The target is the addiction module toxin RelE from Coriobacteriales, possibly a single domain of the protein. The site is a helical surface on which hydrophobic side chains lie beside acidic ones, and the binder is a 124-residue nanobody. All structures and binding effects described here come from computation, and none has been measured.

Target sequence: MHSCAVVYSPLALQDLDDIWDYIAVEQDNPAAAERIAEGILARIDLLSSFPESGTPLSSIYPLRSDYRFVVCGNYLAFYRFHQKVYIDRVLHRKRDYLQILLAK

Starting nanobody: QVQLQESGGGLVQAGGSLRLSCAASEHTDSIRVMGWFRQAPGKEREFVAAISWSGGSTYYADSVKGRFTISRDNAKRTQYLQMSSLKPEDTAVYYCAAGLGETFSLIRGKADYWGQGTQVTVSS

The two are predicted to dock like this:
């Protein structure tokens, strides 16, 4: 059995906190916030065993990129796999995430 | 390594106030969230309050909302829990906690560092 490390970037951790704050505090719905946060974390945990299971960004858009993503309900977890899984961002699917990811 | 040291506990009458402090030793650059848990005799440890460095957001258990305020002094590497309108059911050992990951994990009790605890006793 082989599993690889999953490493969250500081921005990805901030994204998760922002998602929690929006649902639990601004929407006053802590039960939904817990369910959604747990779902996101659980989906990302699967990458430790299946690091290439996410969709390559280049398969959707005509661009050169080593980004992949996984779908977590209304959120996308963007990552790269280079011996480890590096979670770069967790963003709402309706945001302008290409600008956010590539403007760096 | 990070060491957390609580202070400010004690005996107080119902309706009174206390302020707990938790100082972090060195190497606090990676701490992303700090908070407080409490444990009454014969009960499981429960979440009280947390403060996130990302955005400065605060979080409270329903049982303490409106009565407790968590804050942080970055210059002193110290967090504070201001407790007001104290009730006998607030009697417990209060533990400082710190986390390296997202805030949700700390709220669920998955902290990376724990203090030794400070006793708060609220008399009727």
């Amino acid at each position: 059995m082989h599993s690889c490390a999953v490493v969250y970037s500081p921005l990805a951790l901030q994204d998760l906190d922002d998602i929690w704050d929006y649902i639990a505090v601004e929407q006053d719905n802590p039960a939904a916030a817990e369910r959604i946060a747990e779902g996101i974390l659980a989906r990302i945990d699967l990458l430790s065993s299946f690091p290439e299971s996410g969709t390559p960004l280049s398969s959707i858009y005509p661009l050169r990129s080593d980004y992949r993503f996984v779908v977590c309900g209304n959120y996308l977890a963007f990552y790269r796999f280079h011996q480890k899984v590096y979670i770069d961002r967790v963003l709402h699917r309706k945001r302008d995430y290409l600008q956010i990811l590539l403007a760096k | 390594q990070v060491q957390l040291q609580e202070s400010g506990g004690g005996l107080v009458q119902a309706g009174g106030s206390l302020r707990l402090s938790c100082a972090a030793s060195e190497h606090t650059d990676s701490i992303r969230v700090m908070g407080w848990f409490r444990q009454a005799p014969g009960k499981e440890r429960e979440f009280v309050a947390a403060i996130s460095w990302s955005g400065g957001s605060t979080y409270y258990a329903d049982s303490v909302k409106g009565r407790f305020t968590i804050s942080r002094d970055n210059a002193k590497r110290t967090q504070y829990l201001q407790m007001s309108s104290l009730k006998p059911e607030d009697t417990a050992v209060y533990y400082c906690a710190a986390g390296l990951g997202e805030t949700f994990s700390l709220i669920r009790g998955k902290a990376d560092y724990w203090g030794q605890g400070t006793q708060v006793t609220v008399s009727s």

Nanobody residues are numbered sequentially along the chain. In the starting model, Arg32 of CDR1 rests on target Leu13 and forms a salt bridge with target Asp17. In CDR2, Ser54 hydrogen bonds to target Gln14, and Tyr59 lies against target Trp20 and Asp21, hydrogen bonding to the latter. CDR3 supplies the rest: Glu102 meets target Leu16 and Leu41, Thr103 hydrogen bonds to target Asp17, Phe104 lies across target Trp20, Glu34, Ala37 and Glu38, and Arg108 pairs with that Glu38. Every substitution is made in the nanobody, and each design is built on and compared with the reference, the best design so far, which is initially the starting sequence.

The predicted consequence of p.Tyr59Gln + p.Arg108Leu for complex formation is a large loss. The design cannot be placed on the target with confidence, so only the old contacts offer clues. Glutamine lacks the ring that Tyr59 sets against target Trp20, and leucine cannot replace the salt bridge from Arg108 to target Glu38. Either change could be responsible, and the starting sequence remains the reference.

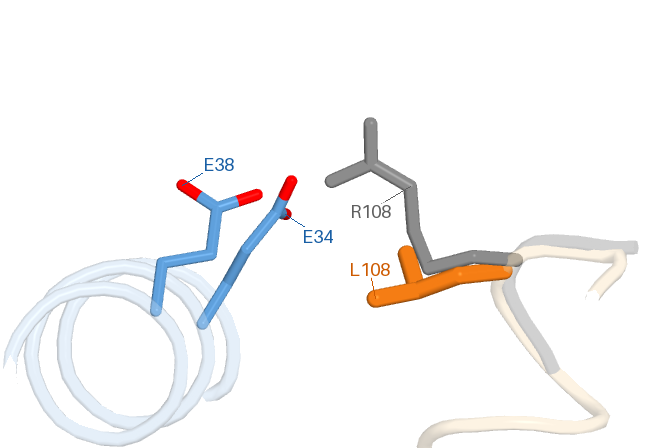
The p.Arg108Leu substitution, laid onto the reference pose near target Glu34 and Glu38, with the old side chain gray, the new one orange and target residues blue. Each close-up shows one of several predicted models, with close polar atoms joined by dashes; some don't hold up in repeat predictions, and the text doesn't count them.

With p.Arg32Ile + p.Gly55Tyr, the binder likely ranks far below the reference. No reliable pose emerges. Isoleucine might still touch target Leu13, but it has no charge to offer target Asp17. Gly55 in CDR2 has no steady target contact to lose, although a bulky tyrosine could alter the loop.

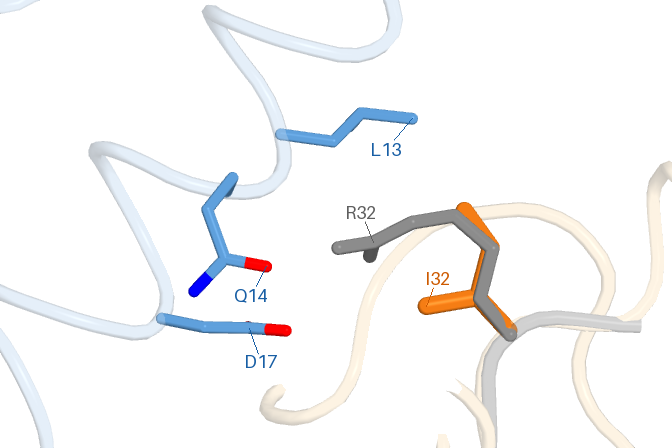
The p.Arg32Ile substitution on the reference pose, with target Leu13, Gln14 and Asp17.

Under p.Gly55Ser + p.Arg108Asn, interaction with the target is predicted to be strongly disfavoured. The binding geometry is again uncertain. Short, neutral asparagine gives up the salt bridge to target Glu38, while the old contacts say nothing about the effect of serine at position 55.

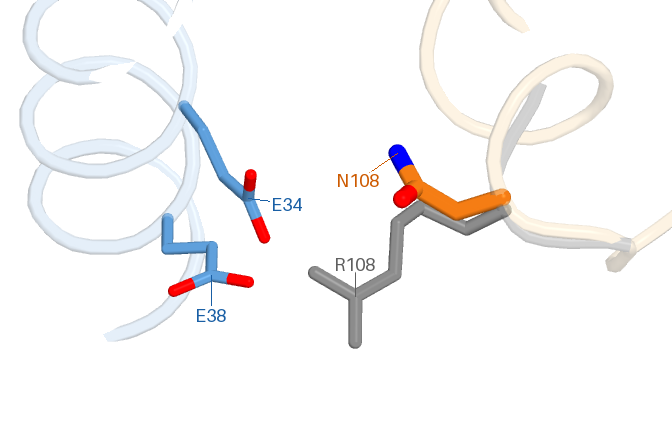
The p.Arg108Asn substitution overlaid on the reference pose beside target Glu34 and Glu38.

For p.Ser54Gln + p.Thr103Arg, the computed result is a large loss in binding. There is no trustworthy model of this complex. In the reference, Ser54 bonds to target Gln14, and Thr103 holds target Asp17 through both backbone and side chain. Arginine looks like a natural partner for aspartate, but it may be too long for a position so close to the helix. The longer glutamine could also disturb the fit.

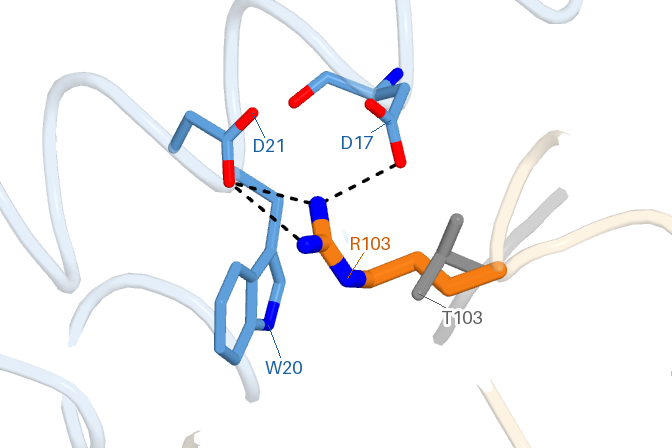
The p.Thr103Arg substitution, with target Asp17, Trp20 and Asp21.

With p.Ser54Pro + p.Ile107Leu, the binder is expected to fall well behind the reference. Its position on the target is unresolved. Proline removes the hydroxyl available to target Gln14 and restricts the CDR2 backbone. Ile107 in CDR3 only grazes target Trp20, so its contacts suggest little cost in moving to leucine, but the pair cannot be separated.

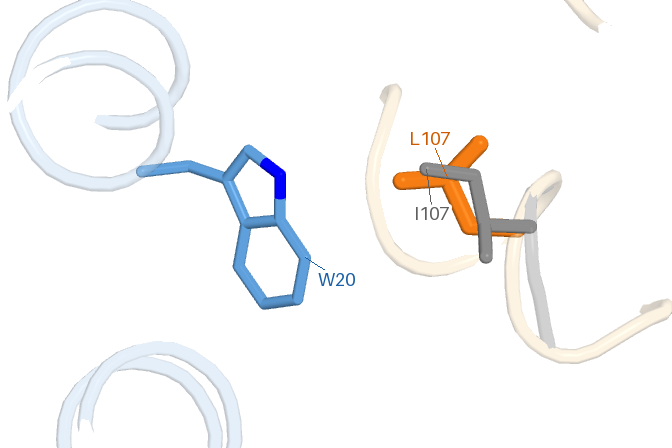
The p.Ile107Leu substitution placed on the reference pose next to target Trp20.

Under p.Ser52Arg + p.Gly55Asn, the modelled interaction is strongly favoured. Ser52 in CDR2 has no steady contact, whereas Arg52 reaches the helix, lies against target Asp17 and forms salt bridges with both Asp17 and Asp21. These acids sit one helical turn apart, a spacing that suits the broad, positive guanidinium group. Asn55, like the glycine before it, stays clear of the target. The contacts point to the arginine as the source of the gain, though it is not tested alone. Both substitutions are carried forward in the new reference.

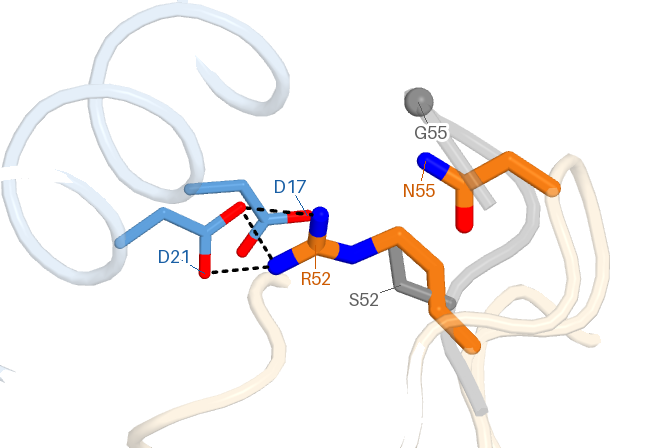
The p.Ser52Arg and p.Gly55Asn substitutions, with target Asp17 and Asp21.

The expected effect of p.Glu102Pro + p.Phe104Leu on complex formation is a large loss. No dependable pose is found. In the reference, Glu102 touches target Leu16 and Leu41, and Phe104 spans target Trp20, Glu34, Ala37, Glu38 and Leu41. Leucine is still hydrophobic but may cover this surface less well than a flat ring. Proline changes the same loop, so this design alone cannot assign the loss.

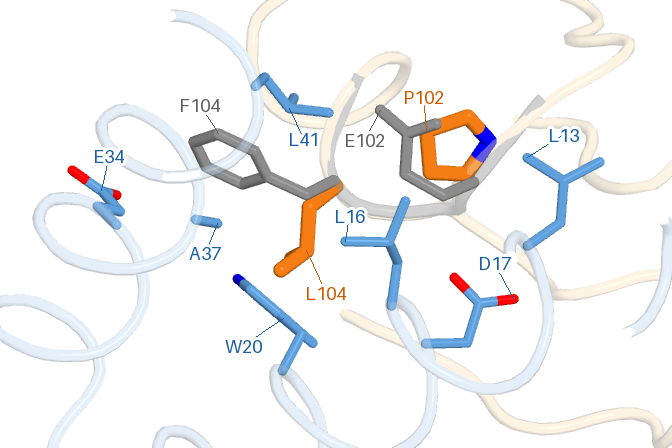
The p.Phe104Leu and p.Glu102Pro substitutions on the reference pose, among target Leu13, Leu16, Asp17, Trp20, Glu34, Ala37 and Leu41.

With p.Arg52Ser + p.Gly101Tyr, the binder likely ranks far beneath the reference. The complex cannot be modelled confidently. Returning to serine removes the charge that pairs with target Asp17 and Asp21, while tyrosine adds bulk where Gly101 of CDR3 just brushes target Leu13. The result fits an important role for Arg52, but crowding at position 101 could also explain it.

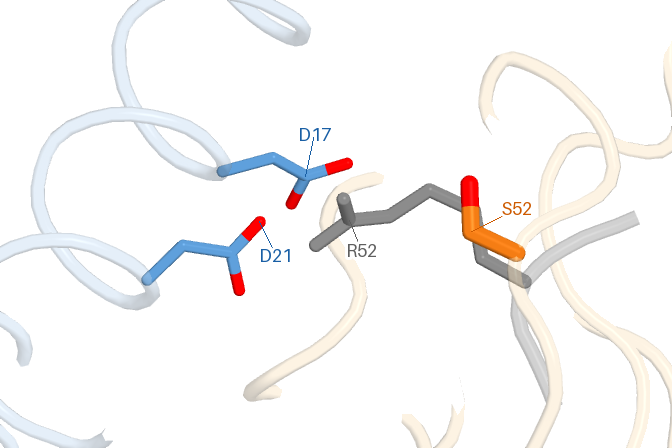
The p.Arg52Ser substitution, with target Asp17 and Asp21.

Under p.Glu102Pro + p.Arg108Tyr, interaction with the target is computed to be much more favourable. Glu102 holds a carboxylate near target Leu16 and Leu41, whereas Pro102 settles against target Leu13 and Leu16, a better chemical match for a nonpolar patch. Arg108 by now only skims target Glu38 and Leu41. Its replacement, Tyr108, lies against target Trp20 and Glu34 and hydrogen bonds to Trp20 and the Glu34 backbone. Phe104 also trades its contacts with target Glu34 and Glu38 for one with Leu16.

This design becomes the reference, with the credit shared between its substitutions. Since Pro102 is accommodated here, the earlier loss with p.Glu102Pro + p.Phe104Leu more plausibly comes from the leucine, although the proline might depend on Tyr108.

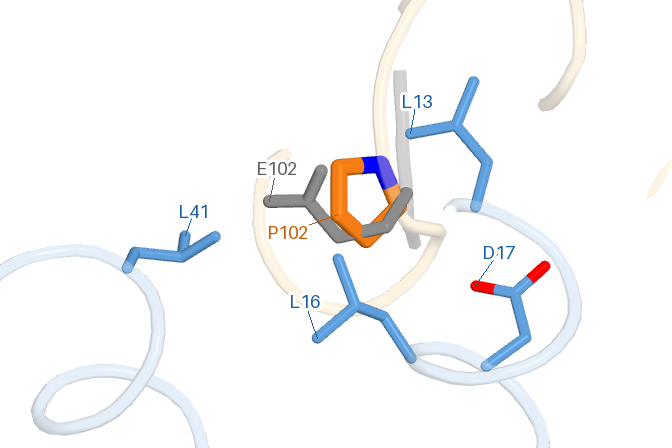
The p.Glu102Pro substitution, with target Leu13, Leu16, Asp17 and Leu41.

For p.Arg32Val + p.Tyr108Lys, the predicted consequence is a large drop in binding. Val32 keeps the contact with target Leu13 but loses the salt bridge to Asp17. Lys108 touches target Glu34 and forms salt bridges with Glu34 and Glu38, yet gives up the tyrosine's hydrogen bonds and its contact with target Trp20. Tyr59 comes away from that tryptophan too. New charge pairs, which must compete with water, apparently do not repay these losses.

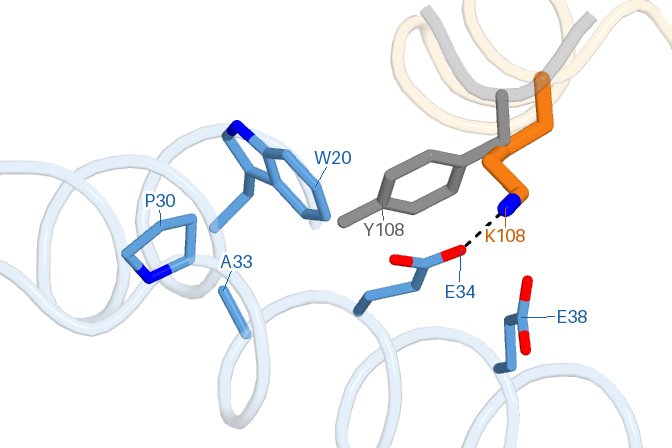
The p.Tyr108Lys substitution, with target Trp20, Pro30, Ala33, Glu34 and Glu38.

With p.Ser105Tyr + p.Ile107Met, the binder is expected to rank far below the reference. Locally, the changes look harmless: Tyr105 in CDR3 rests on target Leu41, which serine hardly reaches, and Met107 lies on target Trp20 as Ile107 does in the reference. However, the unchanged Tyr108 loses its packing against that tryptophan and its bond to the target Glu34 backbone. The cost seems to arise through a disturbed neighbour.

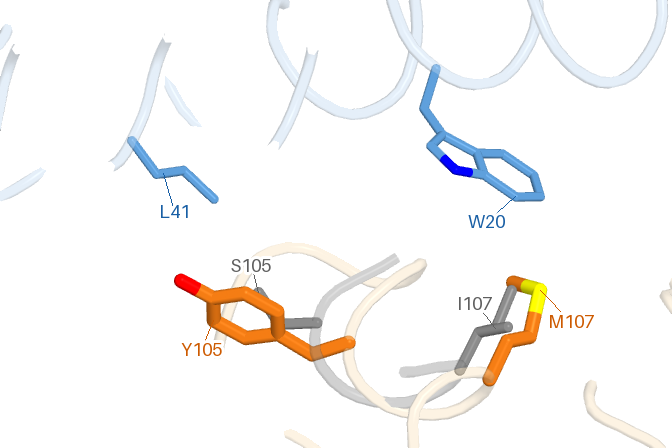
The p.Ser105Tyr and p.Ile107Met substitutions, with target Trp20 and Leu41.

Under p.Phe104Tyr + p.Ser105Leu, the predicted interaction is heavily disfavoured. No convincing pose is obtained. Phe104 now sits among target Leu16, Trp20, Ala37 and Leu41, a nonpolar setting where an added hydroxyl may find neither room nor a partner. Leucine also enlarges position 105, at the edge of target Leu41, and may contribute.

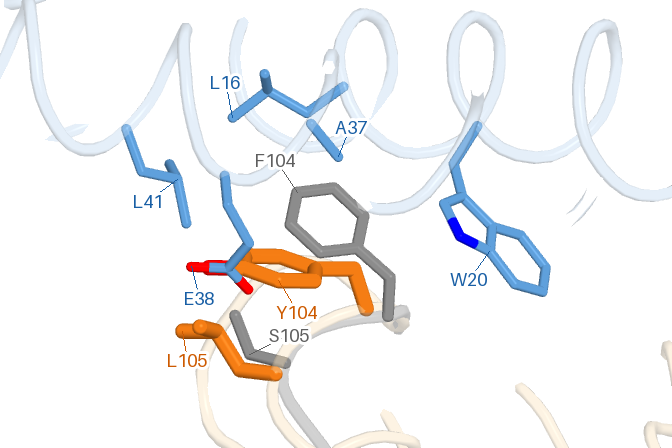
The p.Phe104Tyr and p.Ser105Leu substitutions laid onto the reference pose, with target Leu16, Trp20, Ala37, Glu38 and Leu41.

The modelled consequence of p.Tyr59Arg + p.Tyr108Asn is a large loss in complex formation. Arg59 still touches target Trp20, but lacks the tyrosine's contact with target Val25 and its hydrogen bond to Asp21. Asn108 bonds to target Glu38 in place of the tyrosine's interactions with Trp20 and Glu34, and Ile107 also leaves the tryptophan. Removing both rings appears to dismantle much of the packing around target Trp20.

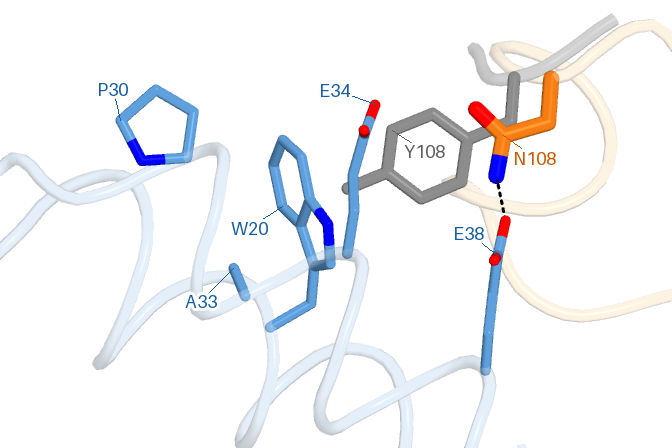
The p.Tyr108Asn substitution, with target Trp20, Pro30, Ala33, Glu34 and Glu38.

With p.Ser105Gly + p.Tyr108His, the binder likely ranks a long way below the reference. Gly105 loses serine's light touch on target Leu41. His108 only brushes target Glu34 and Glu38, suggesting that a smaller ring cannot reproduce the reach and hydrogen bonding of tyrosine. Pro102 slips off target Leu13 and Ile107 off target Trp20, perhaps helped by a more flexible loop. A new bond from Arg32 to the target Leu13 backbone does not appear to compensate.

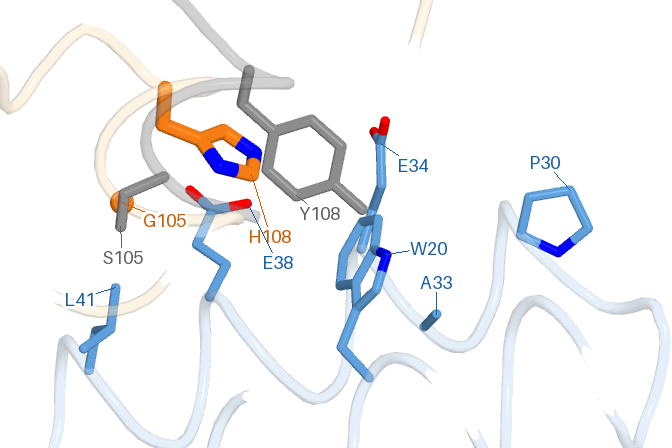
The p.Tyr108His and p.Ser105Gly substitutions, with target Trp20, Pro30, Ala33, Glu34, Glu38 and Leu41.

Under p.Thr103Tyr + p.Ser105Met, binding is computed to be strongly disfavoured. Tyr103 keeps the backbone bond to target Asp17 and lies against Asp17 and Trp20, but threonine's side-chain bond is gone. Met105 gains packing on target Leu41. Meanwhile Arg52 loses its hold on target Asp17, and Tyr59 its bond to target Asp21. The larger residue at 103 plausibly crowds this polar network, at a cost that the added packing does not cover.

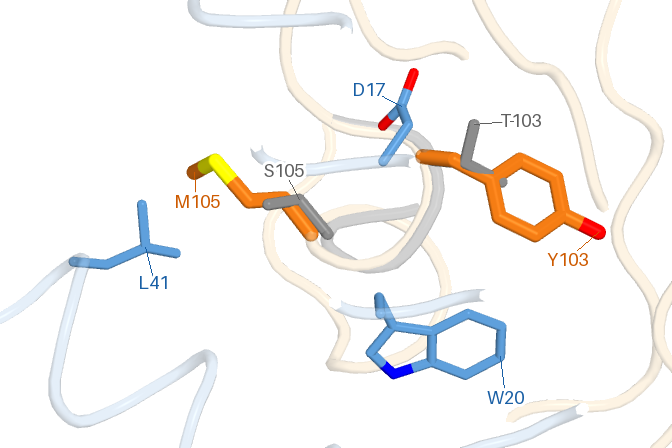
The p.Thr103Tyr and p.Ser105Met substitutions, with target Asp17, Trp20 and Leu41.

For p.Arg32Met + p.Phe104Lys, the expected outcome is a large loss of binding. The design has no well-defined placement. Methionine resembles the arginine's stalk but cannot form its salt bridge with target Asp17, and lysine brings a charge to the position that faces target Leu16, Trp20, Ala37 and Leu41. Both changes look chemically mismatched.

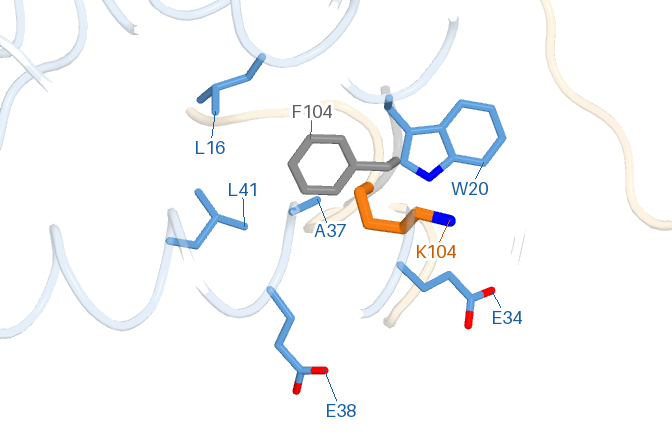
The p.Phe104Lys substitution, with target Leu16, Trp20, Glu34, Ala37, Glu38 and Leu41.

With p.Arg32Phe + p.Phe104Pro, the binder is predicted to trail the reference by a wide margin. Its pose remains uncertain. Phe32 likewise offers no charge to target Asp17. Proline at 104 is probably too short to cover the hydrophobic patch between target Leu16 and Ala37, and it constrains the loop beside Thr103.

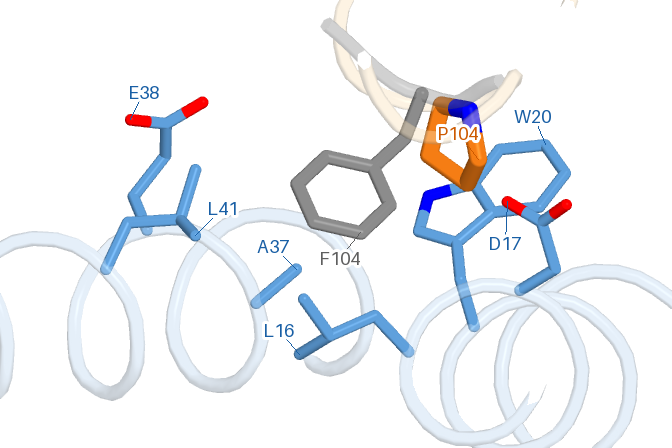
The p.Phe104Pro substitution on the reference pose, with target Leu16, Asp17, Trp20, Ala37, Glu38 and Leu41.

Under p.Gly101Thr + p.Thr103His, the modelled interaction is much less favourable. No arrangement of the complex is reliable. Threonine adds a branched side chain where Gly101 passes target Leu13, and histidine replaces the compact hydroxyl group that bonds to target Asp17. As with the other enlargements at these positions, lack of room is a possible explanation.

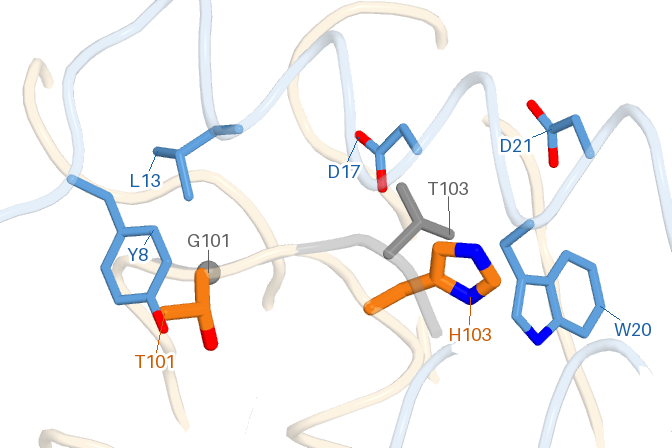
The p.Thr103His and p.Gly101Thr substitutions, with target Tyr8, Leu13, Asp17, Trp20 and Asp21.

The predicted effect of p.Arg52His + p.Tyr59Glu on complex formation is a large loss. The design cannot be positioned with any certainty. Histidine is shorter than arginine and mostly neutral, so it is unlikely to bridge target Asp17 and Asp21. Glutamate removes the ring lying on target Trp20 and Val25 and puts a negative charge near Asp21, where repulsion is expected.

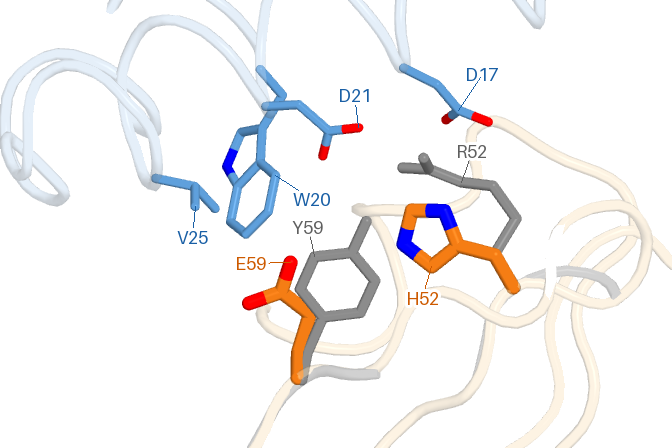
The p.Tyr59Glu and p.Arg52His substitutions overlaid on the reference pose, with target Asp17, Trp20, Asp21 and Val25.

The best design overall is therefore the reference carrying p.Ser52Arg + p.Gly55Asn + p.Glu102Pro + p.Arg108Tyr. It is predicted to bind far better than the starting nanobody, and its interface is modelled with confidence. In that model, target Glu38 pairs with the unchanged Lys110 of CDR3.

Final nanobody: QVQLQESGGGLVQAGGSLRLSCAASEHTDSIRVMGWFRQAPGKEREFVAAIRWSNGSTYYADSVKGRFTISRDNAKRTQYLQMSSLKPEDTAVYYCAAGLGPTFSLIYGKADYWGQGTQVTVSS

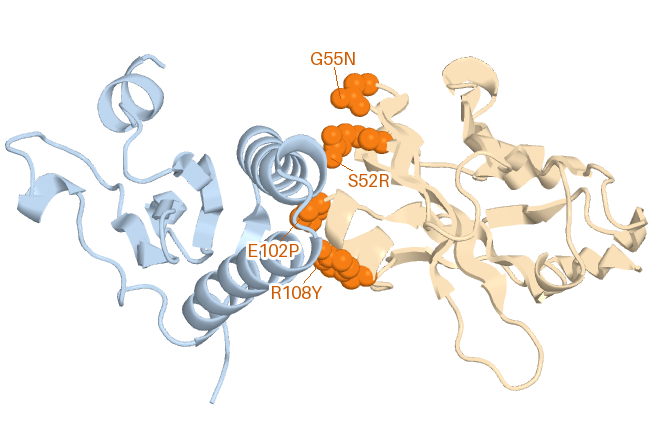
The whole final complex, with the target pale blue, the binder pale orange and the side chains that differ from the start as orange spheres.

For the target's acidic pair, Asp17 and Asp21, the predictions favour long, positive side chains supported by hydrogen bonds. On the binder, Arg52 spans both acids, Arg32 pairs with Asp17, the compact Thr103 bonds to Asp17, and Tyr59 bonds to Asp21. For the adjoining nonpolar surface they favour close-fitting rings: Pro102 on target Leu13 and Leu16, and Phe104 among target Leu16, Trp20, Ala37 and Leu41. Target Trp20 is further enclosed by the binder's Tyr59, Ile107 and Tyr108, with Tyr108 supplying both aromatic packing and hydrogen bonds while Lys110 meets target Glu38.

The predictions argue against removing the positive charge at binder positions 32 or 52, replacing Phe104 even with a similar residue, enlarging positions 101, 103 or 105, and trading the tyrosines at 59 and 108 for charged or smaller polar residues. Because every substitution is tested with a partner, these preferences are inferences from recurring patterns. Across them, the favoured additions are those that leave the network around target Asp17 and the packing around target Trp20 intact.